# Fitting a minibinder to EspC

The binder covers a mostly helical surface of EspC, a type VII secreted virulence factor from Actinomycetes. One stretch of this surface is rich in alanine and glycine, while the other carries longer, mainly polar side chains.

Target sequence: MPDHPLESIYNARTELENAAQSQRHTRLDEMDWTAYGSALVGTLGAMAAFAGELVSQIDENDRERLYRHALQDHPHEALDRAVEHLSSLRQVLNQASEQAQGYWAEVQHIQETTALPSDETGDSR

Starting binder, 79 residues: SSEDLEEELESLQNQLEFNEEQYKKTDKKIKKLEKKDDDDDDDKKKLSKLKLVRSDIKRDIKRLNKSILETRKEIQANQ

A model of the two together, with the target as the first chain:
């Protein structure tokens, strides 16, 4: 179990790098197409949520303490700009998750039009 | 900005609706395979993968609801 959330972030990066490397040598089957859609939506959403937690920590819990330690002054423009970048990153990651959602919808349409003869359904995958 | 937050809220709500729809579709596929209840190895693997997808979607729905709540609180704080 990781001792600090940063270690969890490093592990997630490593696992994504490992997954990308392994995918080069793995054939996608029809269920993988849909499962990756769900996984990508969730992964990007989790990254957005983490960025949101960082914004919340800085703005609500640690702003005065951080200013006192790091800047030695009342609120500083550089810190405000850093928080704005994190807030924008959260928004961009949510938009990226929408693109993964679009991929997911398209692969379901493909599965609907190429359904196996023994498994004919009206539902999208 | 207040405009950016409202755009984010709308995006999160659209994502929630999509995930709820996907949950229903996935659950229906699972129930259909469980009703079929055969010993085919391919059907068992498909069912296992679908259950993982269903669980993943449920986790995402929870995260999206929390994000929506927090975004609404942020919007209220700026009003």

All structures and outcomes here are computed, with each sequence change judged by how a prediction model rates the interface. Each mutant is built on the current lead and compared with it. Substitutions always refer to the binder.

## K28R + K49I + D60L

Q: What happens with arginine in helix 1 and two hydrophobic residues in helix 2?

A: The mutant scores below the starting design and is dropped. Neither docks in a reliable orientation, so contacts cannot explain the difference.

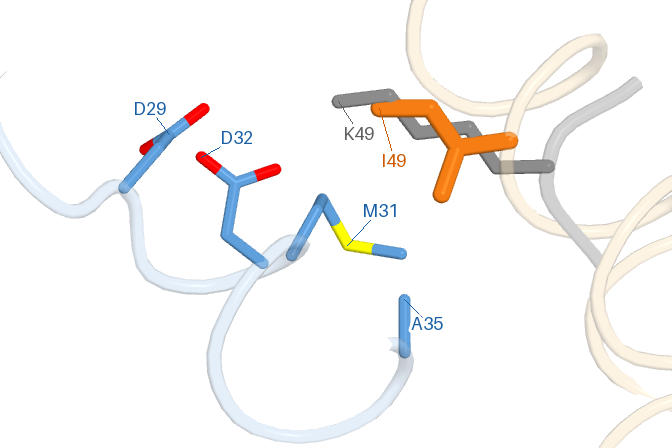
K49I near target D29, M31, D32 and A35, with the old side chain gray, the new one orange and target residues blue. Dashes in these pictures mark polar contacts in a single prediction; only those that persist from model to model count as bonds in the text.

## D60N

Q: Does it matter whether position 60 in helix 2 is an acid or an amide?

A: Yes: asparagine scores far above aspartate, and this becomes the current lead. The binder now has a defined pose, with N60 hydrogen bonding to the backbone of target S38. An amide can donate a hydrogen bond to a backbone carbonyl, which a charged carboxylate cannot, and this probably helps seat the helix.

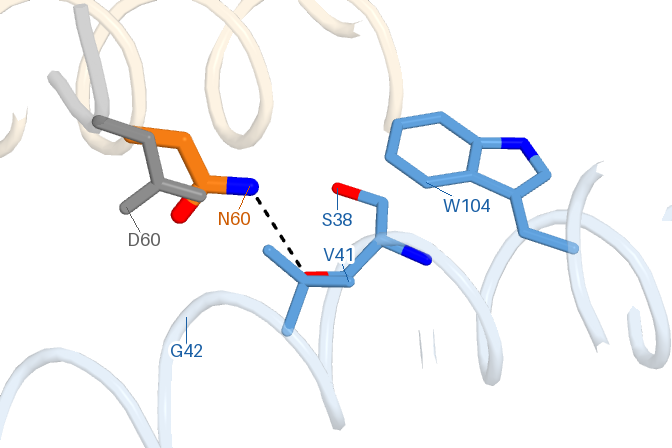
D60N beside target S38, V41, G42 and W104.

## E8Y + Q22F + R63T

Q: How do two aromatics in helix 1 fare alongside threonine in helix 2?

A: They score below the current lead. Y8 lies against target R90, Q91 and N94, but gives up glutamate's salt bridge to R90 and hydrogen bond to N94. F22 keeps the contact with target W104 and adds Q108, while T63 loses arginine's contact with target G45. The added packing may not repay these losses.

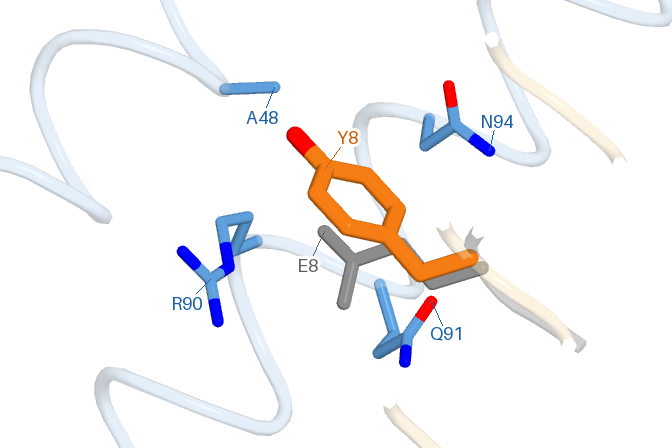
E8Y with target R90, Q91 and N94.

## Q22M + N60L

Q: Can hydrophobic side chains stand in for two amides?

A: This pair falls far below the current lead, and the pose becomes uncertain. Q22 had rested on target W104, and N60 had bonded to target S38. Leucine's side chain cannot form that bond, making it the likelier cause, though methionine may contribute.

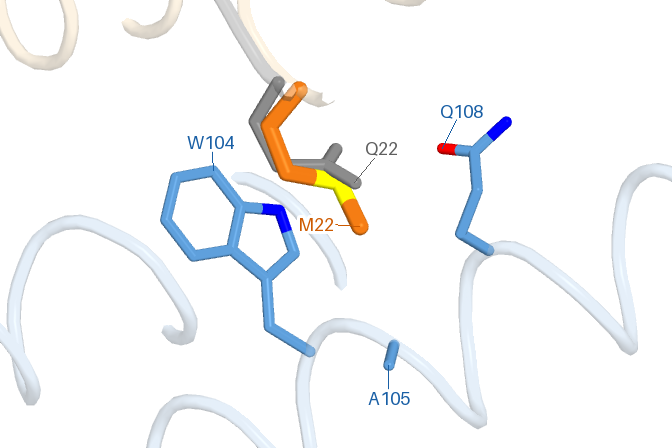
Q22M near target W104, A105 and Q108.

## K45D + N60S + T71V

Q: What follows from serine at 60, with a charge reversal and a valine elsewhere in helix 2?

A: The result is below the current lead. S60 only grazes target V41 and G42 and lacks the bond to target S38, perhaps because it is too short. Positions 45 and 71 make no lasting target contact before or after.

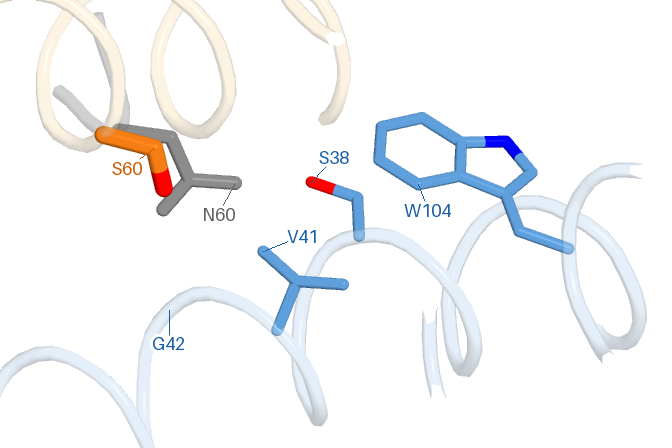
N60S facing target S38, V41, G42 and W104.

## E8I + D56S + R63K

Q: What if three charged residues become isoleucine, serine and lysine?

A: The mutant ranks below the current lead. I8 still touches target R90 but cannot form a salt bridge. S56 keeps a hydrogen bond to target S38 while losing aspartate's bond to the backbone of target A39, and K63 loses contact with target G45. Any of these losses could matter.

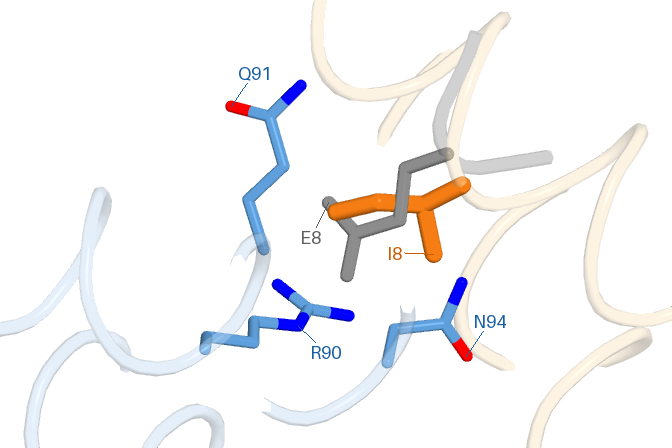
E8I next to target R90, Q91 and N94.

## K46R

Q: Does the kind of positive side chain at 46 in helix 2 make a difference?

A: The two score about level, so the current lead stays. Both lie against target M31, a contact either long side chain can supply.

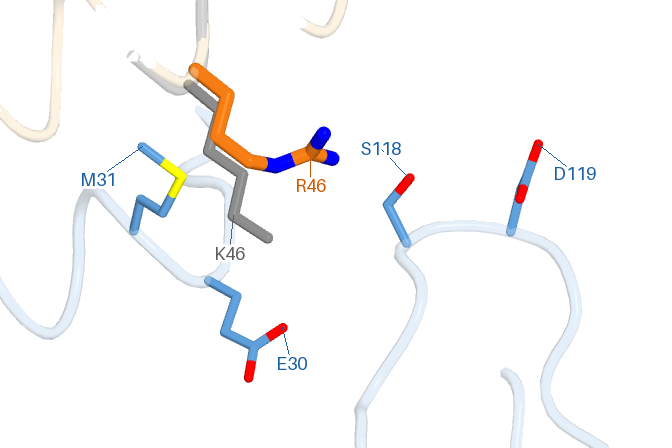
K46R near target E30 and M31.

## K49F + R63N

Q: What comes of replacing two positive residues in helix 2 with phenylalanine and asparagine?

A: Together they score below the current lead. F49 packs against target M31 and A35 but forfeits lysine's salt bridges to target D29 and D32, an acidic pair that plausibly prefers a positive partner. N63 also loses the contact with target G45.

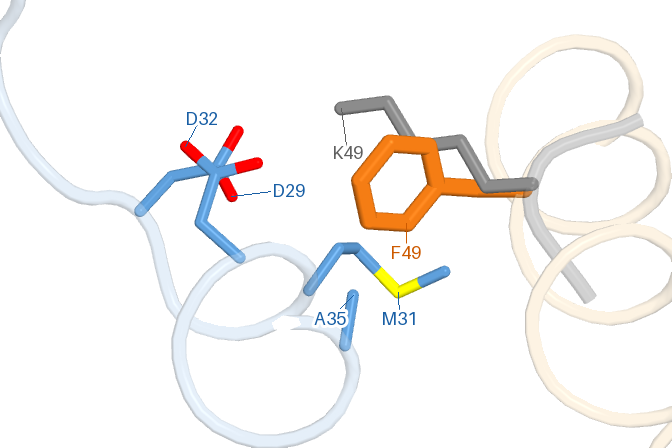
K49F among target D29, M31, D32 and A35.

## R63L

Q: How does leucine compare with arginine at 63?

A: It scores about even and is not adopted. L63 covers target G45 and adds A46. These small residues leave a flat, nonpolar patch, where arginine's charge appears dispensable.

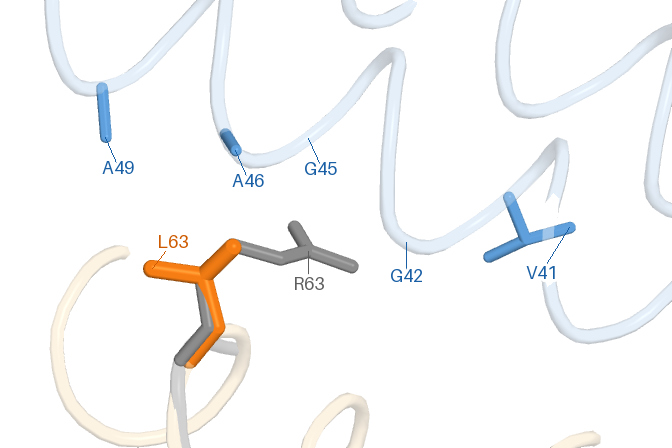
R63L over target G45, A46 and A49.

## K49L + N60H + E74L

Q: Where does histidine at 60, with leucines at 49 and 74, place the design?

A: It lands below the current lead. H60 keeps the backbone bond to target S38, adds one to G42 and packs more widely. However, L49 loses the salt bridges to target D29 and D32, and L74 loses one to target R90. Those losses could mask a useful histidine.

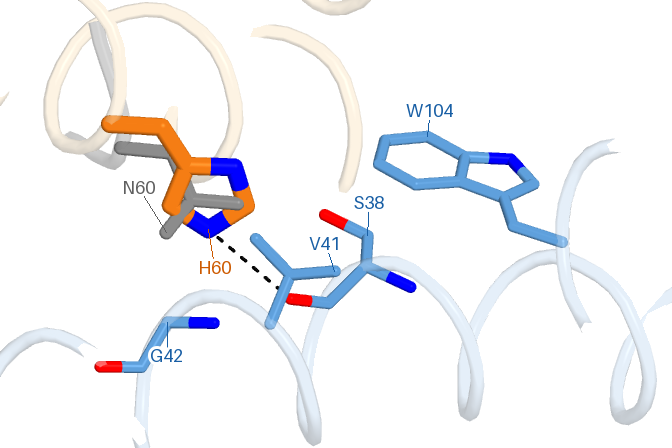
N60H with target S38, V41, G42 and W104.

## Q15R + V53L

Q: What do longer side chains at 15 in helix 1 and 53 in helix 2 bring?

A: The pair scores above the current lead and replaces it. Like glutamine, R15 hydrogen bonds to target N94 and S97, but its packing extends from E98 to N94, S97 and Q101. L53 touches target A35, as valine did. Arginine's reach along this polar helix is a plausible explanation, though neither substitution is tested alone.

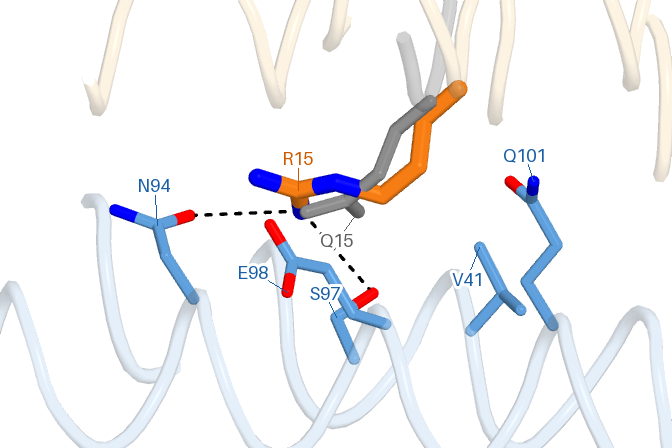
Q15R alongside target N94, S97, E98 and Q101.

## E8M + L64F

Q: How does methionine in helix 1 combine with phenylalanine in helix 2?

A: This mutant comes out above the current lead, and both substitutions carry forward. F64 reaches target V41, where leucine had no stable contact. M8 loses glutamate's bonds to target R90 and N94, and binder E74 also loses its bridge to R90. New hydrophobic packing may outweigh those costs, perhaps helped by new hydrogen bonds from binder R15 and N19 to target Q101.

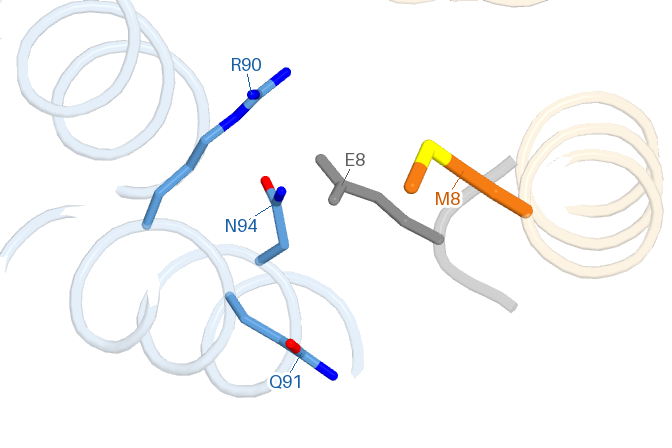
E8M near target R90, Q91 and N94.

## D4E + K45E + R63L

Q: What happens when glutamates at 4 and 45 accompany leucine at 63?

A: The trio scores above the current lead and takes its place. E4, early in helix 1, gains a hydrogen bond to target Q91 that the shorter aspartate lacked, and nearby binder M8 settles against target R90. Position 45 still has no steady partner, and L63 covers target G45 and A46 as arginine did. Since R63L alone was neutral earlier, E4 is a reasonable but unproven source of the gain.

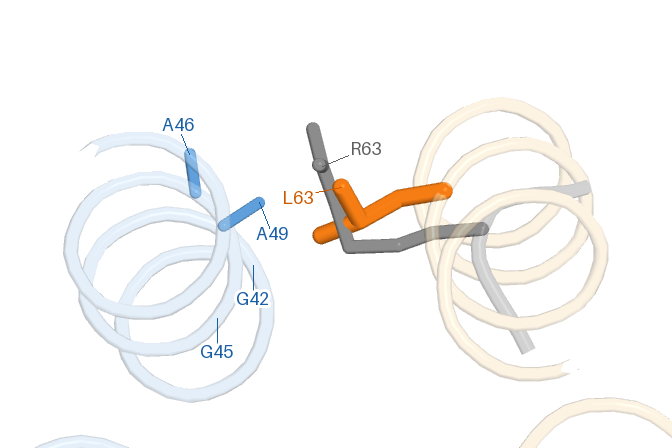
R63L against target G45, A46 and A49.

## D43E + K44E

Q: Do glutamates near the start of helix 2 change anything?

A: The mutant roughly ties with the current lead, which is kept. Neither position holds a target contact before or after.

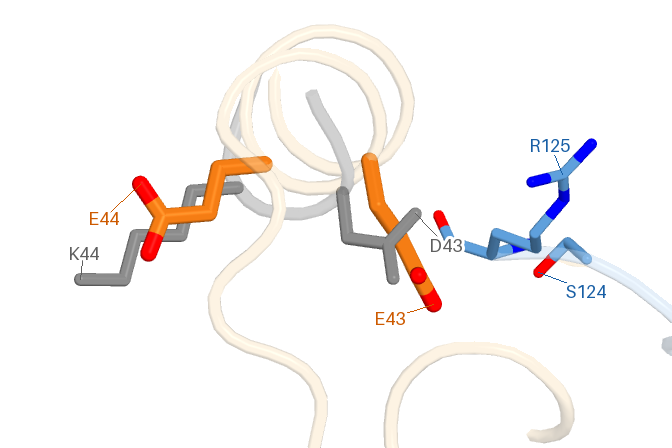
D43E and K44E with target S124 and R125.

## M8L + N19F + N60M

Q: What is the effect of leucine and phenylalanine in helix 1, with methionine at 60?

A: The design scores far below the current lead. L8 loses methionine's packing against target R90 and N94, while F19 spreads from target W104 to V41 and Q101. M60 touches target S38, V41 and W104 but loses asparagine's hydrogen bonds to S38. As with N60L, the missing bonds are a likely cause, although other substitutions come with it.

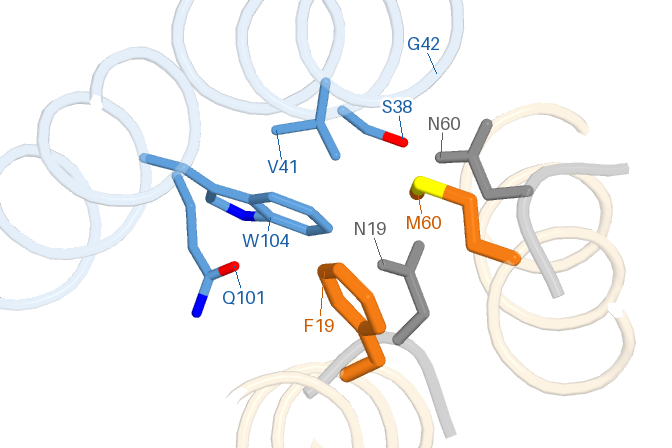
N60M and N19F around target S38, V41, Q101 and W104.

## I30V + S55A

Q: What about smaller side chains at 30 in helix 1 and 55 in helix 2?

A: The outcome is essentially unchanged, and the current lead stands. Neither position engages the target steadily in either form.

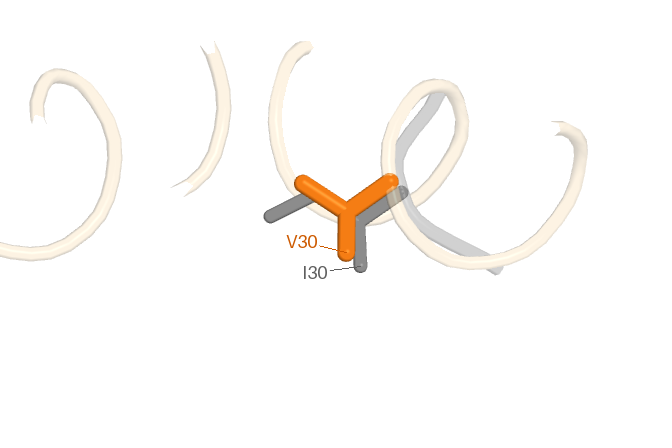
I30V, with no target residue close enough to draw.

## The resulting design

The best design carries D4E + E8M + Q15R + K45E + V53L + D60N + R63L + L64F. It scores far above the start and has a confidently predicted interface.

Final binder: SSEELEEMLESLQNRLEFNEEQYKKTDKKIKKLEKKDDDDDDDKEKLSKLKLLRSDIKRNIKLFNKSILETRKEIQANQ

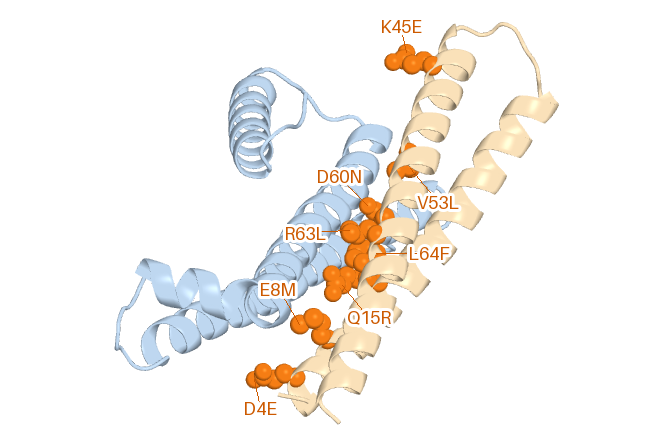
The whole complex, with the target pale blue, the binder pale orange and side chains that differ from the start as orange spheres.

## What this target wants

The predictions most clearly favor asparagine at binder position 60, hydrogen bonding to target S38. Along helix 2, they also favor keeping K49 opposite target D29 and D32, D56 at target S38 and A39, and E74 by target R90, a salt bridge present again in the final model. Position 63 accepts leucine or arginine over target G45 and A46, and F64 covers target V41.

In helix 1, the favored design uses long side chains: E4 reaches target Q91, M8 lies on R90 and N94, and R15 spans N94, S97 and E98. Binder F18, N19 and Q22, with I57 from helix 2, surround target W104.

The predictions argue against aspartate at 60. On weaker evidence from combined substitutions, they also disfavor leucine, methionine or serine there, hydrophobic residues at 49, and threonine, lysine or asparagine at 63. Extra packing generally fares poorly when it costs the polar contacts at 49 or 60.